Q: The target is a phage protein from Alphaproteobacteria, with this sequence: MKAHEHVILEIARERERQIEGEGWTPEHDDEHVDGELAMAAATYAIHAAKGGAHQPGSRPLIWPWDVAWWKPKDPRRDLIRAAALIVAEIERLDRSKADAR

The starting minibinder has this sequence: MSEFERLRERALELADQALKAIREGDPPGVARFRQIMRQMKELREEMVRSAIENAESEEEKERDMDDVAEYILLIELLRAMFRRKMARQ

A model of the two together, with the target as the first chain:
């Protein structure tokens, strides 16, 4: 398996963990029609780019939700979480497009 | 709580109000969003001043200025989200 395929599988597992473990179901995500999922993904990606600097109990200004959901770890894990949030937004957009048919 | 931290908390409150106004998107929500943007722009200047004047170390100043950069980005993201919301209606 090529290196990018391993990473893609890890992103898929994180997306499933978000659904099963944190309740980020399609129904939950459909409430965030104003770009919040993409915003949250960007927040994790930017945080990773900064080296994963830690401010426990404090959310980044661009984080769109309650601080309780802001769970940075390290740059690599934060990037995986960012990617999983992008997957969630793509899935939401696909559902929205299908419903409009 | 430091002055910068108080300003940061106000920034979070305004951001939450702006997101709510975008979600609503009705004529009162549009008026609220514009008012919130004016308040956020005024707060930006206060945050810049506080980061420069009130930091007790270079490390603190760097952290506070990093927050200012994020805040500037936040304002532009909210404006973009608002424009997209209006285009959908």
């Amino acid at each position: 398996m090529k290196a990018h395929e391993h990473v893609i599988l890890e992103i898929a597992r994180e997306r499933e963990r978000q659904i099963e473990g944190e309740g980020w179901t399609p129904e939950h995500d459909d409430e965030h029609v104003d770009g919040e999922l993409a915003m949250a993904a960007a927040t994790y990606a930017i945080h990773a780019a900064k080296g994963g600097a830690h401010q426990p109990g404090s959310r980044p200004l661009i984080w769109p939700w309650d601080v309780a959901w802001w769970k940075p770890k390290d740059p690599r894990r934060d990037l995986i979480r960012a990617a999983a949030l992008i997957v969630a937004e793509i899935e939401r957009l696909d559902r929205s497009k299908a419903d409009a048919r | 709580m430091s002055e910068f931290e108080r300003l940061r908390e106000r920034a979070l409150e305004l951001a939450d109000q702006a997101l709510k106004a975008i979600r609503e998107g009705d004529p009162p929500g549009v008026a609220r969003f514009r008012q919130i943007m004016r308040q956020m722009k005024e707060l930006r200047e206060e945050m810049v001043r506080s980061a420069i004047e009130n930091a007790e170390s270079e490390e603190e100043k760097e952290r506070d200025m990093d927050d200012v950069a994020e805040y500037i980005l936040l304002i532009e993201l909210l404006r973009a989200m608002f424009r997209r919301k209006m285009a959908r209606q």

A: Every structure and outcome discussed here is a prediction, and none comes from measurement.

Q: What do the binder mutations R23M and R88E do?

A: Predicted binding is greatly reduced, so the starting design stays. Binder Arg23, on helix 1, forms a salt bridge with target Glu36, and binder Arg88, on helix 3, forms one with target Asp34. The model cannot place the variant reliably. Removing two positive charges and adding a negative one probably suits this acidic patch poorly.

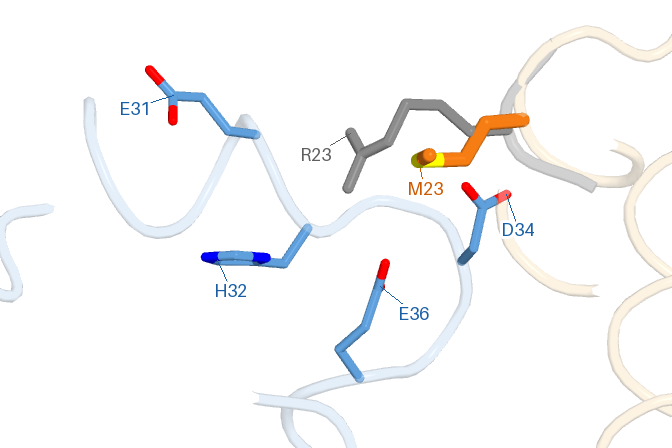
R23M near target Asp34 and Glu36, with the old side chain gray, the new one orange and the target's residues blue. The close-ups each come from a single predicted structure, whose polar contacts are dashed; the text counts only contacts that most of the models share.

Q: What about R8M, R23K, E70I and L77Y together?

A: This variant ranks far worse than the start and is dropped. Binder Arg8 originally hydrogen-bonds to target Ser58 and the Arg59 backbone, while binder Glu70 pairs with target Lys50 and bonds to the Leu61 backbone. Methionine and isoleucine cannot replace those polar links. That may explain the loss, but without a dependable pose the four mutations are hard to untangle.

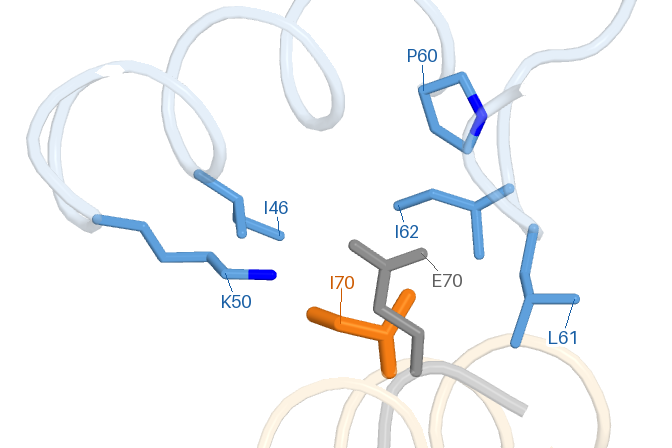
E70I beside target Lys50, Pro60, Leu61 and Ile62.

Q: How does R8Y fare alone?

A: Predicted binding is improved, making this the best design so far. Like arginine, binder Tyr8 rests against target Leu61 and bonds to the Arg59 backbone. It gives up the bond to target Ser58, but adds packing on Gly57 and a bond to the Leu61 backbone. A ring seems to suit this target loop, even though binder Glu70 loses its salt bridge to target Lys50.

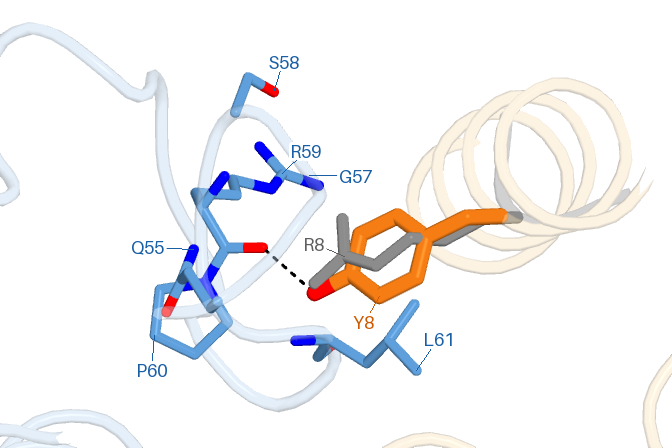
R8Y with target Gly57, Ser58, Arg59 and Leu61.

Q: From there, what happens with Y8R, L12H, E70D and L74V?

A: The variant is much less likely to bind, by the model, and is set aside. No trustworthy pose emerges. Binder Tyr8, Leu12, Glu70 and Leu74 all lie against target Leu61 beforehand, so changing them together plausibly dismantles the surface around that leucine.

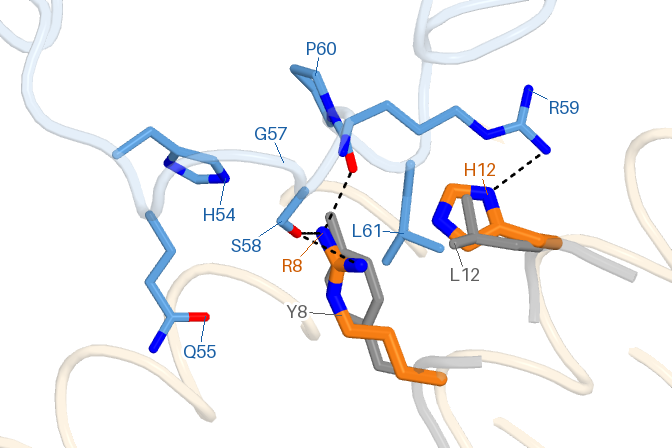
Y8R and L12H near target Gly57, Arg59 and Leu61.

Q: And L12N, L19H, V48T and E56A?

A: Together they are predicted to strengthen binding, and all four carry forward. Binder Leu12 packs against target Arg59 and Leu61, whereas Asn12 concentrates on Arg59 and adds hydrogen bonds to it. Binder His19 keeps the leucine's contact with target Pro64 and also reaches Met39. Elsewhere, binder Glu70 gains a bond to the target's Ile62 backbone, and binder Leu77 settles against target Met39. Binder positions 48 and 56 make no consistent contact before or after, so the other two mutations are likelier contributors, though neither is isolated.

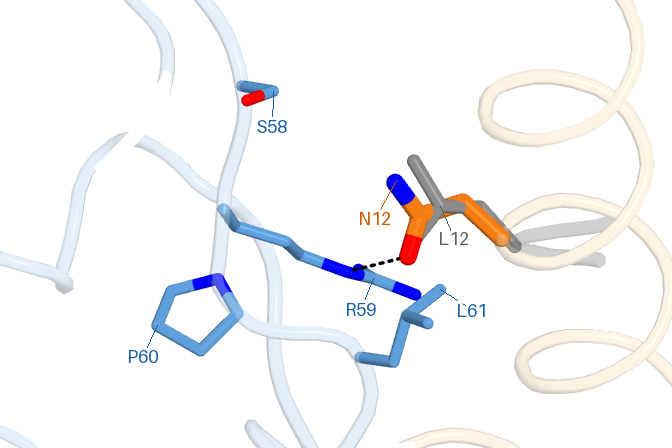
L12N beside target Arg59 and Leu61.

Q: What comes of Y8F, H19R, D67S and E70L?

A: The variant ranks worse than the best design so far and is not kept. The binder shifts, with its Phe8 spreading over target Gln55, Pro56 and Gly57, and its Ser67 meeting Pro56. However, Phe8 lacks the tyrosine's hydrogen bond, and binder Arg19 sits near the like charge of target Arg59. Binder Leu70 also loses the glutamate's links to the target's Leu61 and Ile62 backbone and to Lys50, a bridge present again in the parent design. The new packing apparently cannot compensate.

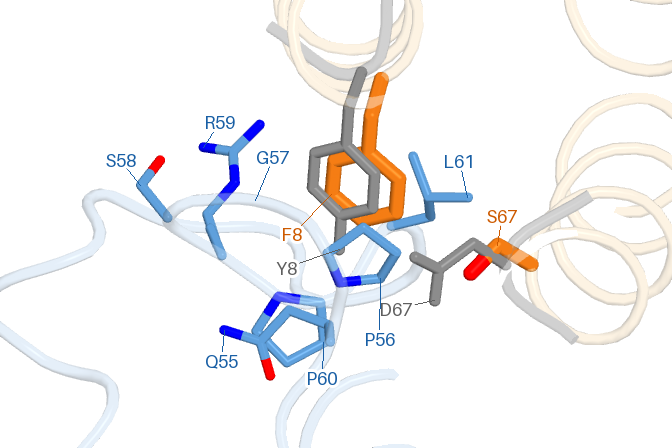
Y8F and D67S with target Gln55, Pro56, Gly57 and Leu61.

Q: What is the effect of H19F, D67N, M81H and R88W?

A: Predicted binding is sharply reduced, and the mutations are discarded. Beforehand, binder His19 and Met81 both touch target Met39, while binder Arg88 holds target Asp34 and the Val33 backbone. Tryptophan cannot supply that salt bridge, and histidine is more polar than methionine. Either could matter, but the variant's placement is too uncertain to tell.

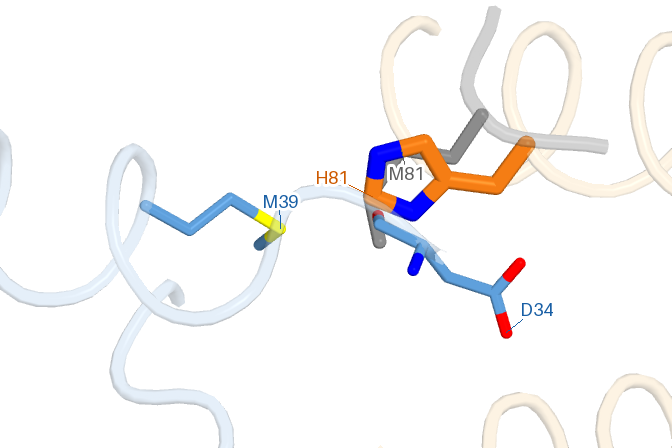
M81H beside target Asp34 and Met39.

Q: How about Y8W with D67G?

A: This pair ranks better and gives the new best design so far. Binder Trp8 retains the tyrosine's contacts with target Leu61 and the Arg59 backbone, and also covers Gln55, Pro56, Gly57 and Pro60. Binder Phe4 now meets target Pro56, and binder Glu9 hydrogen-bonds to target Ser58. Binder position 67 only grazes target Leu61 either way. The larger ring probably fits the loop more fully, and glycine may leave it room, but their effects are not separated.

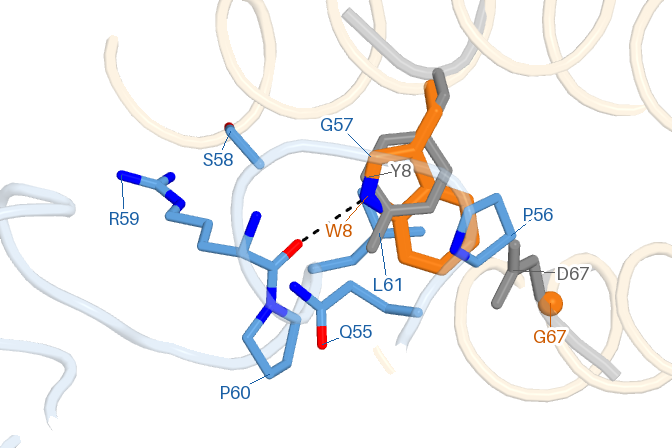
Y8W and D67G along the target loop from Gln55 to Leu61.

Q: What do E9L, H19N, R23L and Y71V do to that design?

A: They make it far less likely to bind, by the model, so none is retained. The original contacts include binder Glu9 with target Ser58, binder His19 with target Met39 and Pro64, and binder Tyr71 with target Leu61. The variant has no reliable pose, but lost hydrogen bonding at position 9 and smaller side chains at 19 and 71 are plausible causes.

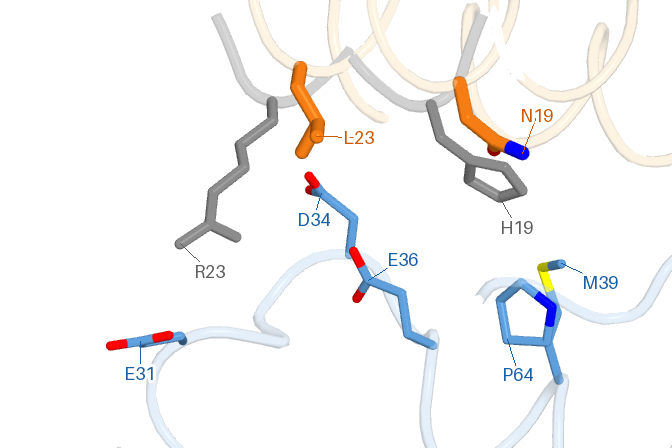
H19N and R23L near target Asp34, Met39 and Pro64.

Q: What does M81K do by itself?

A: It is predicted to weaken binding, so methionine stays. Binder Met81 lies against target Asp34 and Met39. Lysine keeps the first contact and gains a salt bridge with target Glu36, but leaves Met39, and binder His19 and Ile22 lose their packing too. Nonpolar contact seems worth more here than an added charge pair.

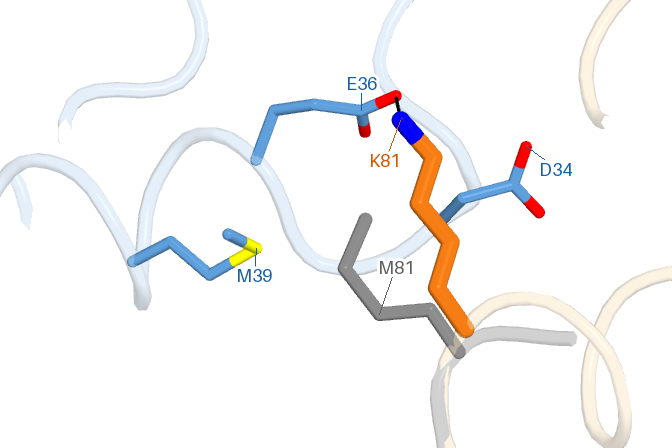
M81K with target Asp34, Glu36 and Met39.

Q: And L77E?

A: Predicted binding is greatly reduced, and leucine is kept. Binder Leu77 spans target Met39 and Ile62, while glutamate reaches only Met39. Binder His19 and Met81 also lose that methionine, and binder Ala11 loses target Leu61. A charge within this hydrophobic patch is probably costly to bury and unsettles its neighbours.

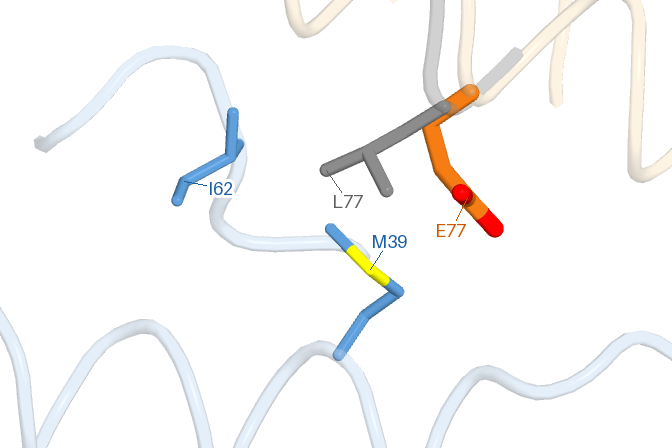
L77E beside target Met39 and Ile62.

Q: How does the variant with E5N, I22V, L74F and M81L compare?

A: It ranks far worse and is dropped. Binder Phe74 touches target Leu61 and Ile62 just as leucine does, but binder Val22 and Leu81 no longer pack against target Asp34. Further away, binder Phe4 and Trp8 lose target Pro56, and Trp8 also loses Gly57. Despite a couple of new contacts, these hydrophobic swaps appear to disturb the fit at both ends.

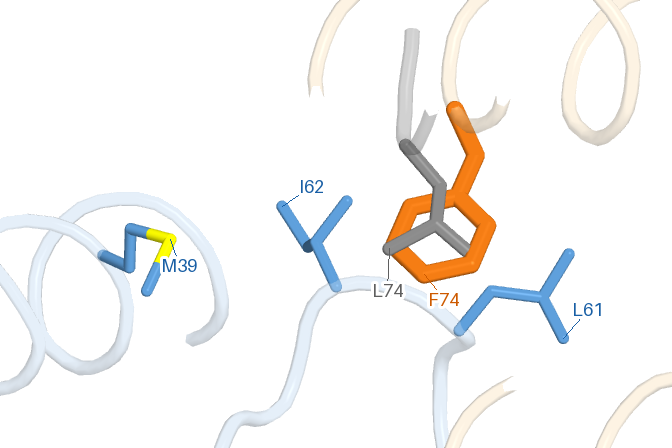
L74F with target Met39, Leu61 and Ile62.

Q: What happens with N12R and I22M?

A: The model predicts much weaker binding, so neither carries forward. Binder Asn12 hydrogen-bonds to target Arg59, whereas Arg12 puts a positive charge against it, which is probably repulsive. Binder Met22 also loses the isoleucine's contact with target Asp34, and binder Trp8 covers less of the loop, so repulsion may be only part of the cause.

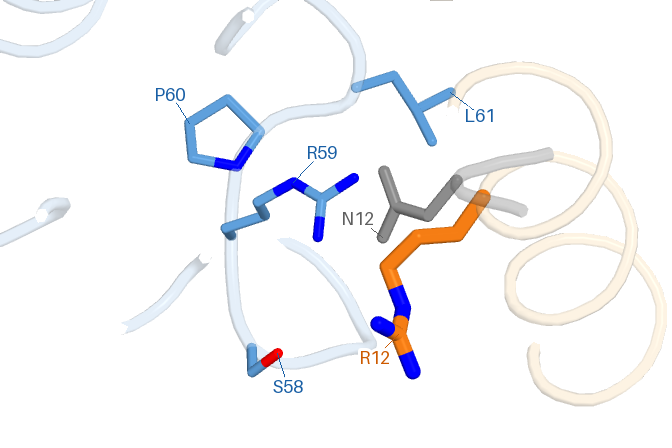
N12R near target Ser58 and Arg59.

Q: What about W8M, E9Y, Y71V and R88N?

A: Predicted binding is strongly reduced, leaving the best design so far in place. Of the tryptophan's contacts, binder Met8 keeps only target Leu61, which binder Val71 now merely brushes. Binder Tyr9 loses the bonds to target Ser58, and binder Asn88 loses the bridge to target Asp34. The damage is probably shared among these sites.

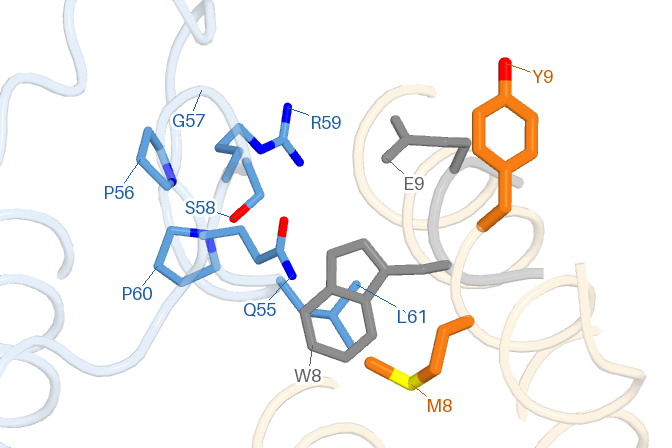
W8M and E9Y with target Pro56, Ser58 and Leu61.

Q: How do W8R, A15S, I22L and R63A fare?

A: The variant ranks far worse and is set aside. Binder Arg8 keeps target Leu61 and the Arg59 backbone bond but lacks the ring's broad coverage. Binder Ala63 loses the arginine's contact with target Pro56, and binder Phe4 and Glu9 also let go of the loop. Contacts at binder positions 15 and 22 hardly change, which points to the loop as the likely trouble.

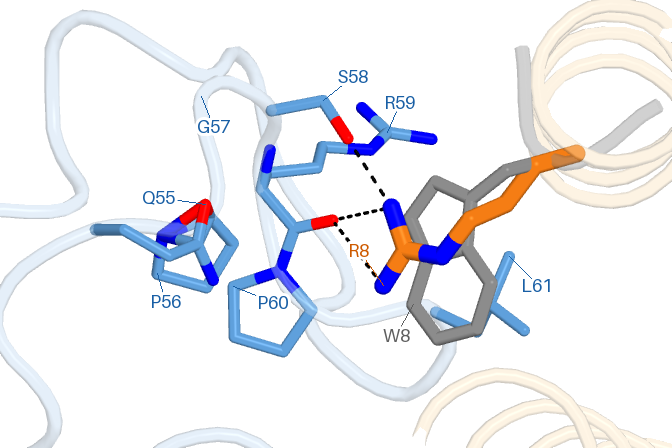
W8R along the target loop from Gln55 to Leu61.

Q: What follows from K85E and R88Y?

A: Binding becomes much less likely, by the model, and both are rejected. Binder Tyr88 makes neither of the arginine's links, to target Asp34 and the Val33 backbone, while binder Glu85 brings a negative charge near that aspartate. Binder Arg23 gains a bridge to target Glu36, apparently too little to offset the poorer charge match.

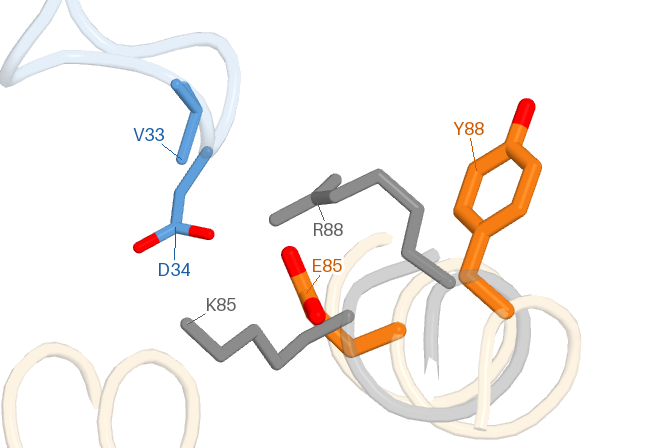
R88Y and K85E beside target Val33 and Asp34.

Q: And N12G with G67L?

A: These are predicted to weaken binding greatly and are not kept. Binder Gly12 has a backbone hydrogen bond to target Arg59 but lacks the asparagine's packing. Binder Leu67 reaches target Gln55, while binder Trp8 loses target Gln55, Gly57 and Pro60. Binder Glu70 regains its bridge to target Lys50 without rescuing the variant. Leucine may crowd the tryptophan, and glycine may loosen helix 1.

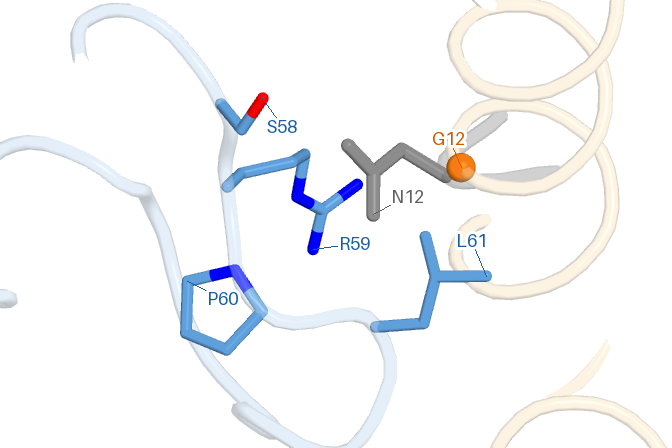
N12G near target Arg59 and Leu61.

Q: Which design is best overall?

A: The one carrying R8W, L12N, L19H, V48T, E56A and D67G relative to the start. It ranks far better than the starting design, and its interface is predicted with confidence.

Its sequence is: MSEFERLWERANELADQAHKAIREGDPPGVARFRQIMRQMKELREEMTRSAIENAASEEEKERDMDGVAEYILLIELLRAMFRRKMARQ

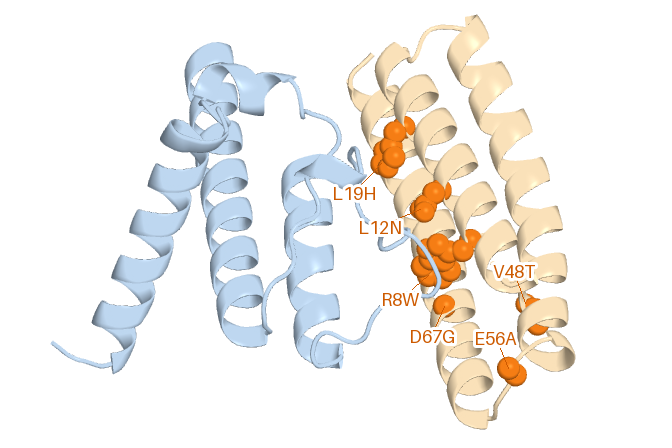
The whole final complex, with the target pale blue, the binder pale orange and side chains that differ from the start as orange spheres.

Q: What does this target want from a binder?

A: The predictions favor broad coverage of the target loop from Gln55 to Ile62. On the binder, that means a large aromatic able to hydrogen-bond at position 8, best seen as Trp8 alongside Gly67, with Tyr71 and Leu74 against target Leu61. Polar partners complete the fit: binder Glu9 for target Ser58, binder Asn12 and Asp16 for target Arg59, and binder Glu70 for the loop's backbone.

Around target Met39, they favor hydrophobic Leu77 and Met81 on the binder, with His19 nearby. At target Asp34, they favor packing from binder Ile22 and a positive charge from binder Arg88.

They disfavor glutamate at binder position 77 and lysine at 81, each seen in isolation. Combined mutations also suggest avoiding positive charges beside target Arg59, negative ones beside target Asp34, bulk at binder position 67, and loss of the hydrogen bonds made by binder Glu70.